Redesigning a minibinder against Cas2

The target was the CRISPR-associated endoribonuclease Cas2 from Actinomycetes. Its site combined an exposed strand edge, a neighbouring helix bearing hydrophobic side chains, and charged residues alongside. The starting design was an 80-residue minibinder.

Target sequence: MELLLTYDVDTTTPEGRRRLRKVAKLCEGHGIRVQKSVFEIITNDKTLLTLMYDLEDLIDAKTDSIRIYRLPQAGTEDVHTLGIAATHPHRADLIL

Starting binder sequence: SYYEFVLNIPGIQLHAPVPVRPYEEMTPEEKRVADEIMEIADYINKNFKTMSDEEKLANLRRFHALFDELLRLSREAAAQ

In silico complex, binder last:
């Protein structure tokens, strides 16, 4: 499966700048940087779980965020993924 | 518009985007699959920390397979 991974790490502190470098290095081991804080990753579900655990261990959840978008497989229609995210989307929220 | 499911580990969101059709415009078969996606996402989010590694993997695989099915059904509906 193909993923787009983006991160926003707090760089206002030396600790945050160190975390940013580690996050970037981890992502470089999984895929290709396509923007400053954006990686394209080709993987499977087991390796994705490992990546998510490694990222959890690296980041500070209070100041940092990771967003991982599963891209549609080749041959699927257009899917635009940078919209509103929800754990339990209400049916009306599907229009946004 | 996007229909997004989010699996949550603190600080990390996993999104599985779907076609832009609103739920209300979905076929009955699409709605059944979308409802099942919402149920498994809720189950994963509530139980993720207590699942074994094998259970996590199986539930993640099923979660993604349901998205693939919804996308397939959406293409079939658009072709009609």
């Amino acid at each position: 499966m193909e993923l787009l991974l983006t991160y926003d790490v707090d760089t206002t502190t030396p600790e945050g700048r160190r975390r940013l470098r580690k996050v970037a290095k981890l992502c470089e081991g999984h895929g290709i940087r396509v923007q400053k804080s954006v990686f394209e990753i080709i993987t499977n579900d087991k390796t994705l779980l490992t990546l998510m655990y490694d990222l959890e261990d690296l980041i500070d959840a209070k100041t940092d965020s990771i967003r991982i978008y599963r891209l549609p497989q080749a041959g699927t229609e257009d899917v635009h993924t940078l919209g509103i995210a929800a754990t339990h989307p209400h049916r009306a929220d599907l229009i946004l | 518009s996007y229909y997004e499911f989010v699996l949550n580990i603190p600080g990390i969101q996993l999104h599985a985007p779907v076609p832009v059709r609103p739920y209300e415009e979905m076929t009955p078969e699409e709605k059944r699959v979308a409802d099942e996606i919402m149920e498994i996402a809720d189950y994963i989010n509530k139980n993720f920390k207590t699942m074994s590694d094998e259970e996590k993997l199986a539930n993640l695989r099923r979660f993604h397979a349901l998205f693939d099915e919804l996308l397939r059904l959406s293409r079939e509906a658009a072709a009609q």

All structures and binding outcomes here were predictions, with no experimental affinity measurements behind them.

In the starting model, binder residues 11 to 15 made backbone hydrogen bonds with target I66, I68 and R70, pairing strand with strand. The binder's second helix lay against the target's D45, L48, L49 and Y53 and reached target R70. Each mutant was built from the current lead, the best design up to that point, and compared with it. Replacements always refer to the binder.

1. Versus the starting design, Y3W/G11I/P22D was predicted to bind worse, and it was dropped. Binder Y3 had rested on target L94, G11 had made a backbone hydrogen bond with target I66, and P22 had no lasting contact. The mutant could not be placed reliably. A branched side chain may have hindered the backbone at position 11, but that replacement was not tested alone.

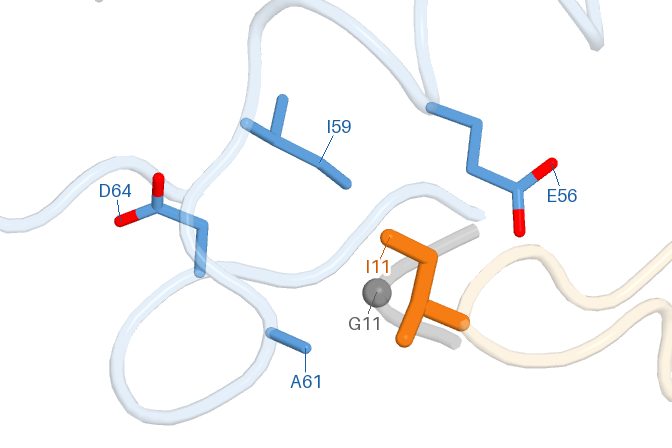
G11I is shown near target E56, I59, A61 and D64, with the old residue gray, the new side chain orange and target residues blue. The close-ups each come from a single predicted structure, whose polar contacts are dashed; a bond that most other predictions lack is treated as absent in the text.

2. As a variant of the current lead, I12R/K56V/H64Y was modelled as a far weaker binder, with no dependable placement. Binder I12 had nestled among target M52, L55, E56 and I66, a largely hydrophobic setting that would be expected to disfavor arginine. Binder K56 and H64 had hydrogen-bonded to target Y53 and D45, respectively. Any of the replacements could have been responsible.

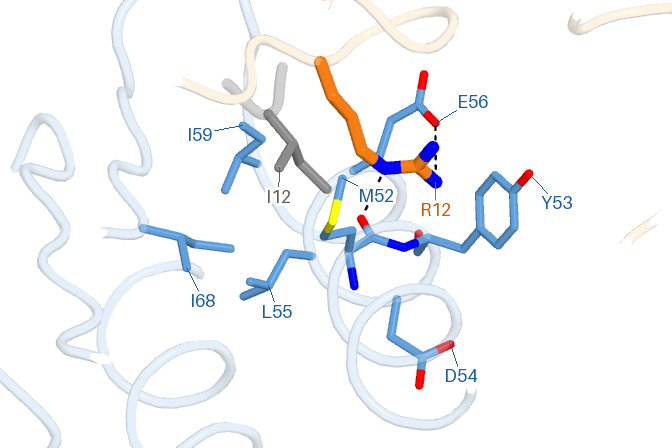
I12R is shown with target M52, L55, E56, I59 and I68.

3. Our model estimated that Y2A/P10G boosted binding, and this mutant became the current lead. Binder Y2 had only grazed the target's C-terminal residues, and A2 held no contact. P10 had brushed target E56, I59 and A61, while G10 brushed only E56. The binder shifted, bringing I12 onto target I68 and F67 onto target R70, while P17 and H64 stopped leaning on that arginine. A more flexible loop may have let the strand settle, although the two replacements were not separated.

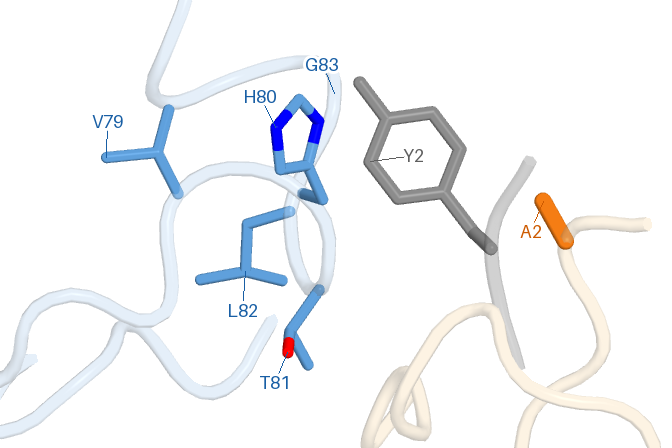
Y2A is shown beside target V79, H80, T81, L82 and G83.

4. With L71K, predicted binding weakened. Binder L71 had no persistent contact in the current lead, but the lysine put a positive charge close to target R70. Repulsion was the likely cost, and it was not offset when a shift returned binder P17 and H64 to that arginine.

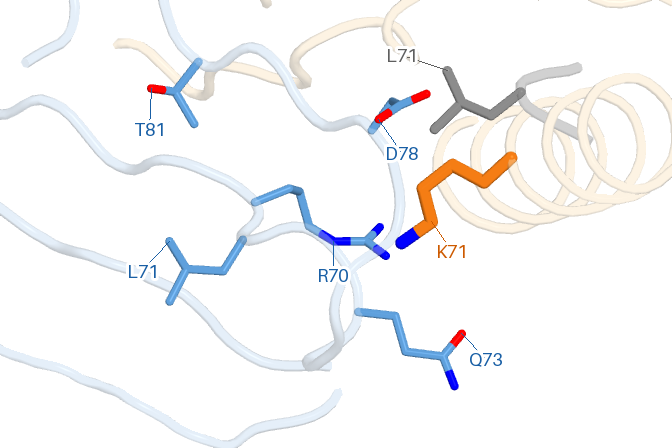
L71K is shown with target R70, L71, Q73, D78 and T81.

5. Versus the current lead, H64K/F67Y was predicted to bind far worse. Binder H64 had touched target M1 and hydrogen-bonded to target D45, while F67 had lain against target R70. No reliable complex emerged for the mutant. Lysine might have suited the aspartate, but it would also have brought positive charge toward the arginine. The added hydroxyl at position 67 could have contributed too.

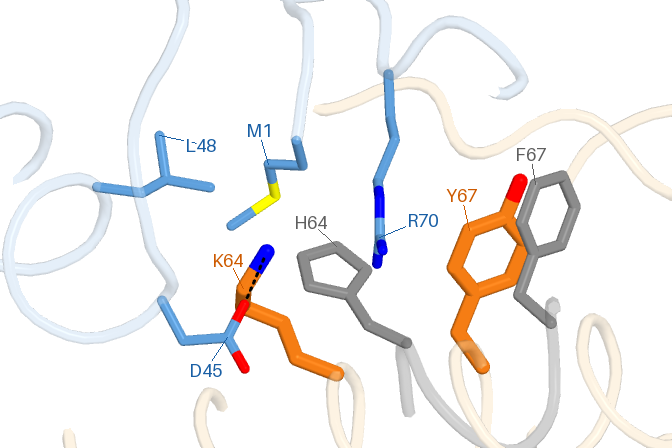
H64K and F67Y are shown with target M1, D45, L48 and R70.

6. As a variant of the current lead, V20I/L60A was computed to be a weaker binder. Position 20 had no regular contact with either side chain. Binder L60 had pressed against target D45, whereas alanine fell short. The binder moved, and its H64 traded a hydrogen bond to target D45 for one to target R70. Lost bulk at position 60 was a plausible cause.

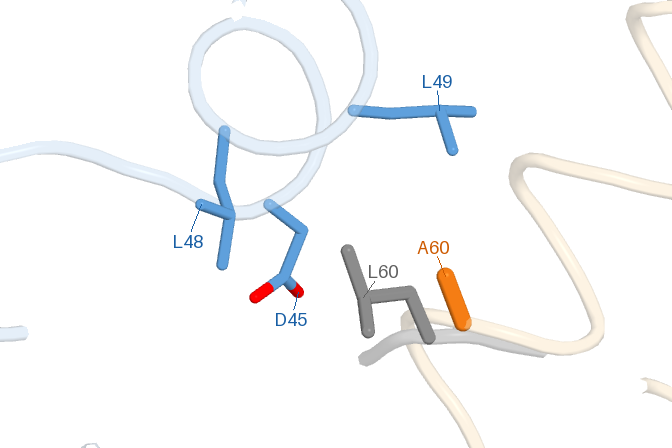
L60A is shown with target D45, L48 and L49.

7. Our model estimated that I12T/P17V diminished binding. At binder position 12, threonine kept isoleucine's contacts with target M52, I66 and I68 but lost those with L55 and E56. Binder P17 had rested on target L82, while V17 only skimmed target R70 and P72. The smaller, more polar threonine probably filled its hydrophobic niche less well, though the proline's loss may also have mattered.

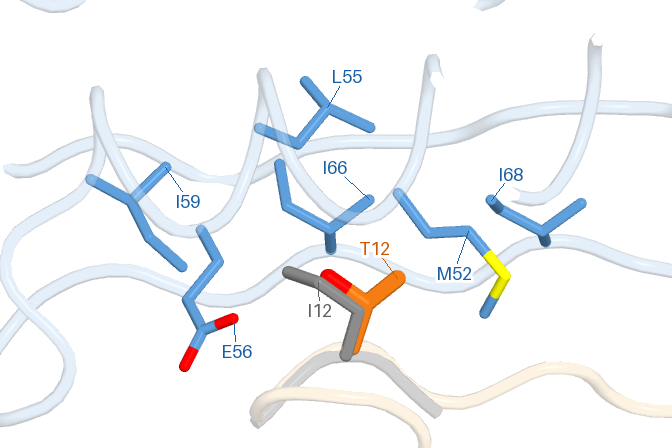
I12T is shown among target M52, L55, E56, I59, I66 and I68.

8. With G10N/L60M/R75L, modelled binding weakened. Binder N10 hydrogen-bonded to target E56, which glycine had scarcely reached. M60 lay on target L49, whereas leucine had met target D45, and position 75 stayed out of contact. The binder also shifted. These contacts did not explain the decline, but they showed that a new hydrogen bond did not ensure a better design.

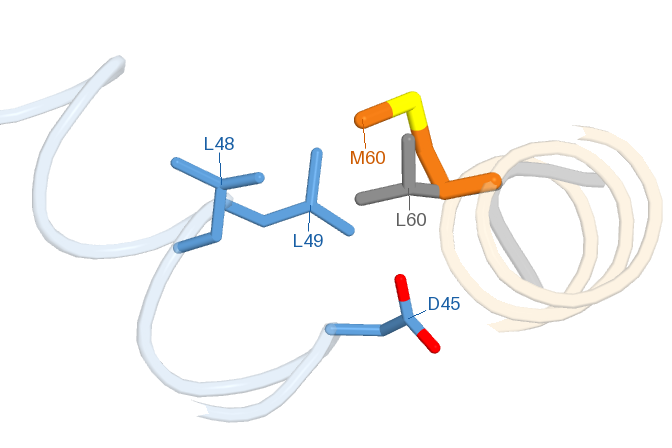
L60M is shown with target D45, L48 and L49.

9. Versus the current lead, H64N was predicted to bind far better, and it was carried forward. Asparagine kept histidine's contact with target M1 and its hydrogen bond to target D45, and added a hydrogen bond to target R70. A compact, neutral amide can both donate and accept hydrogen bonds, which probably suited a position between opposite charges. Binder L14, H15 and A16 also gained contacts with target M52, I68 and R70, respectively.

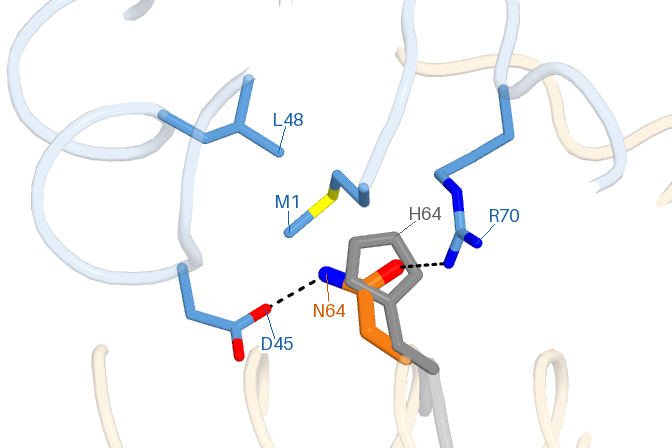
H64N is shown with target M1, D45, L48 and R70.

10. As a variant of the current lead, I9Q/H15R/K56R was modelled as a far weaker binder, and it sat differently on the target. Binder I9 had touched target M52, whereas Q9 met target A61 and K62. Binder H15 had paired with the backbone of target I68 and R70 and rested on Y69, but R15 held no contact. R56 kept lysine's hydrogen bond to target Y53 without its close packing. Disrupted strand pairing probably accounted for much of the loss.

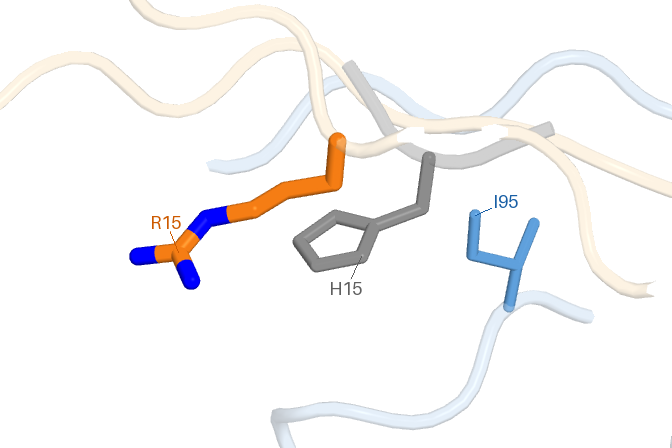
H15R is shown near target I95, with the old binder laid onto the new pose.

11. Our model estimated that N8R/D53E/K56N boosted binding, making this mutant the current lead. Binder position 8 remained out of contact. The longer E53 reached target Y53, which aspartate had not steadily done. N56 kept lysine's hydrogen bond to that tyrosine and rested on target L49 instead of the ring. As the binder shifted, its G11 and Q13 regained backbone bonds with target I66, although its L14 left target L48 and M52. Fuller strand pairing may have helped, but no single replacement could be credited.

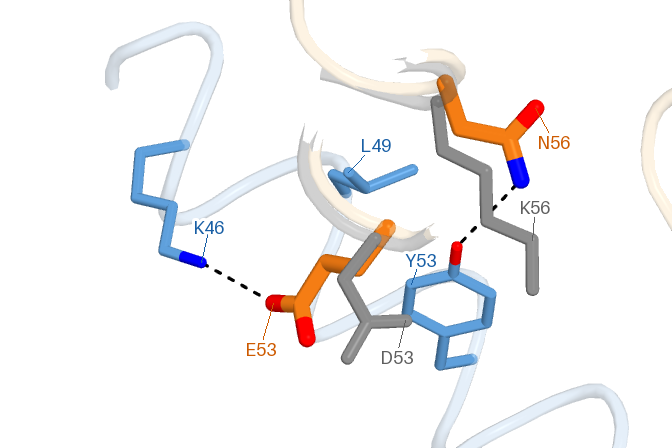
K56N and D53E are shown with target K46, L49 and Y53, with the old binder laid onto the new pose.

12. With Q13T/R61S, predicted binding held about steady, and the current lead was retained. Binder T13 preserved glutamine's backbone pairing with target I66 and I68 and added a side-chain bond to the I66 backbone. S61 touched target D45, as arginine had, and also hydrogen-bonded to it. Such bonds compete with bonds to water, which may explain why they brought no clear gain.

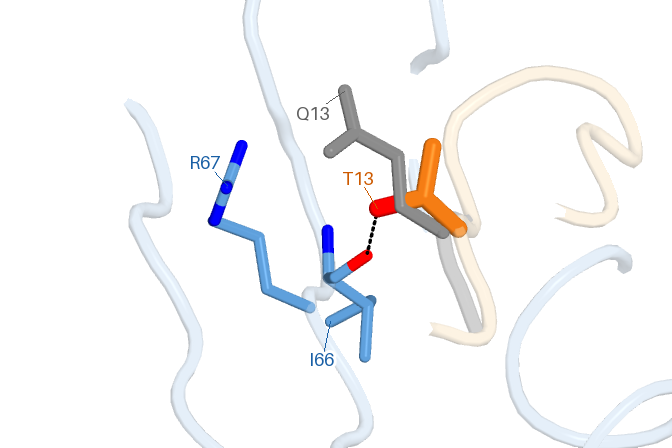
Q13T is shown beside target I66 and R67.

13. Versus the current lead, S1A/P19R/F48Y was predicted to bind worse. Binder position 1 had no contact before or after, and position 19 lost a faint one with target L82. Binder F48 had rested on target L49 and Y53, but tyrosine held neither, perhaps because its hydroxyl was hard to accommodate. The binder shifted, and although its I9 reached those same residues, its G11 and Q13 lost their pairing with the target strand.

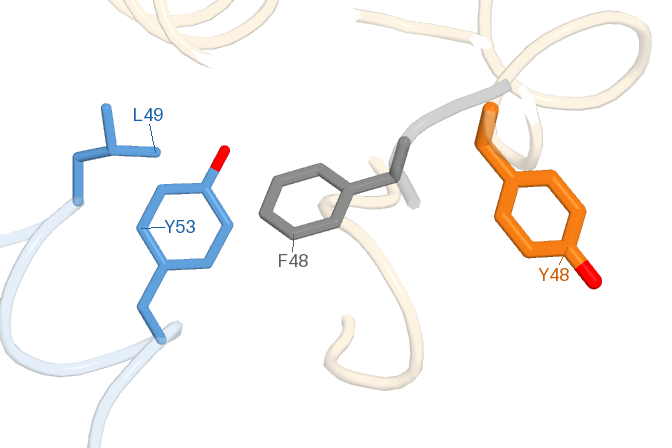
F48Y is shown with target L49 and Y53.

14. As a variant of the current lead, Q13T alone was computed to be about equally effective, and it was not adopted. Threonine again kept the pairing with target I66 and I68 and added a bond to the I66 backbone. With a shift, binder L60 gained target M52 while binder V20 left target T81. The backbone at position 13 appeared to matter more than the choice between these side chains.

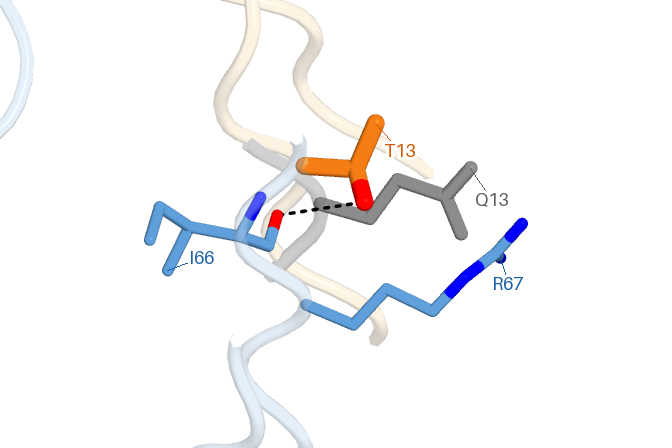
Q13T is shown with target I66 and R67.

15. Our model estimated that N64T diminished binding. Threonine still hydrogen-bonded to target D45 but lost asparagine's bond to target R70 and its contact with target M1. The binder shifted, and its P17 and V20 left target R70 and T81. Being small and polar was apparently insufficient here, since threonine seemed too short to link the aspartate and the arginine.

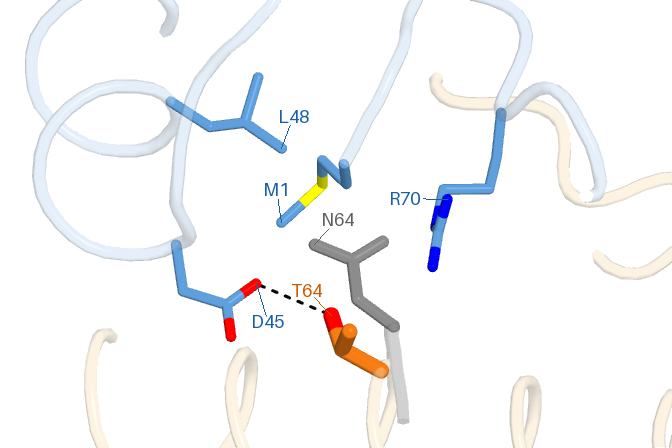
N64T is shown with target M1, D45, L48 and R70.

16. With A2I/I37M/R61S, modelled binding held about steady, so the current lead stayed. Binder position 2 lost a glancing contact with target L94, position 37 remained out of contact, and S61 again hydrogen-bonded to target D45. A shift brought binder L71 onto target P72, while binder P17 and V20 lost target R70 and T81. These peripheral changes may have been minor or may have cancelled out.

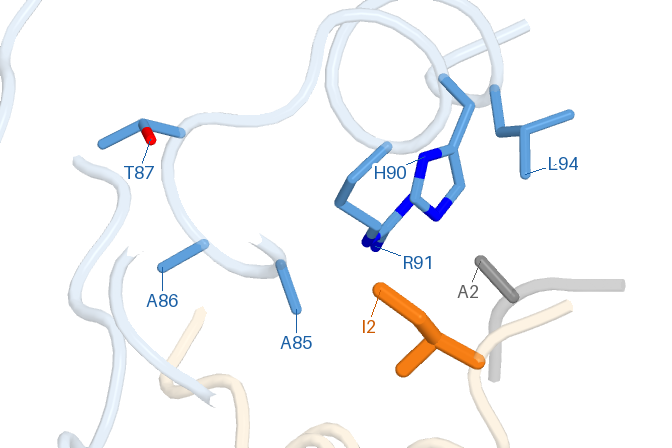
A2I is shown near target A85, A86, T87, H90, R91 and L94.

17. Versus the current lead, A2R/G11T/Q13F was predicted to bind far worse. Binder R2 made no lasting contact, and T11 lost glycine's backbone bond with target I66. F13 gave up glutamine's pairing with target I66 and I68, instead lying against target D45, L48 and L49 and making a backbone bond to target R70. Binder L57 and N64 also lost target L49 and M1, respectively. The strand appeared to have slipped out of register, which the new aromatic packing did not make up for.

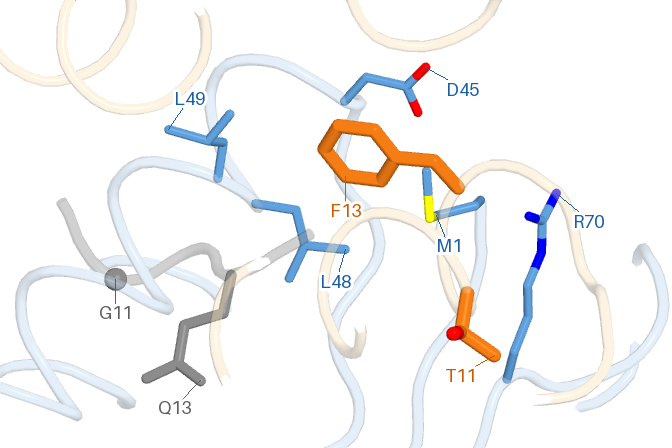
Q13F and G11T are shown with target M1, D45, L48, L49 and R70, with the old binder laid onto the new pose.

The best design overall was mutant 11, carrying Y2A/N8R/P10G/D53E/K56N/H64N. It was predicted to bind far better than the starting design, and its interface was modelled with confidence.

Final binder sequence: SAYEFVLRIGGIQLHAPVPVRPYEEMTPEEKRVADEIMEIADYINKNFKTMSEEENLANLRRFNALFDELLRLSREAAAQ

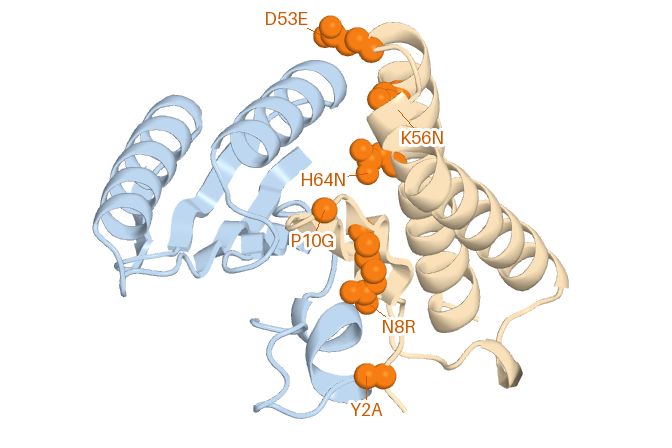
The whole final complex is shown with the target pale blue, the binder pale orange and side chains that differ from the start as orange spheres.

The predictions favored a binder whose G11, Q13 and H15 paired through their backbones with target I66, I68 and R70. Position 13 accepted glutamine or threonine, while isoleucine at position 12 fitted against target M52, L55 and I66. On the helical side, the best design covered target L48, L49 and Y53 with hydrophobic F48, L57 and L60, supported by binder E53 and a hydrogen bond from N56. The clearest preference was for asparagine at binder position 64, linking target D45 and R70, with binder F67 packed against that arginine and D68 forming a salt bridge to it.

The predictions disfavored a lysine near target R70 and a threonine at binder position 64. More tentatively, since these replacements came in groups, they argued against branched residues at binder position 11, polar or charged ones at position 12, shrinking position 60, and any change that pulled the paired strands out of register.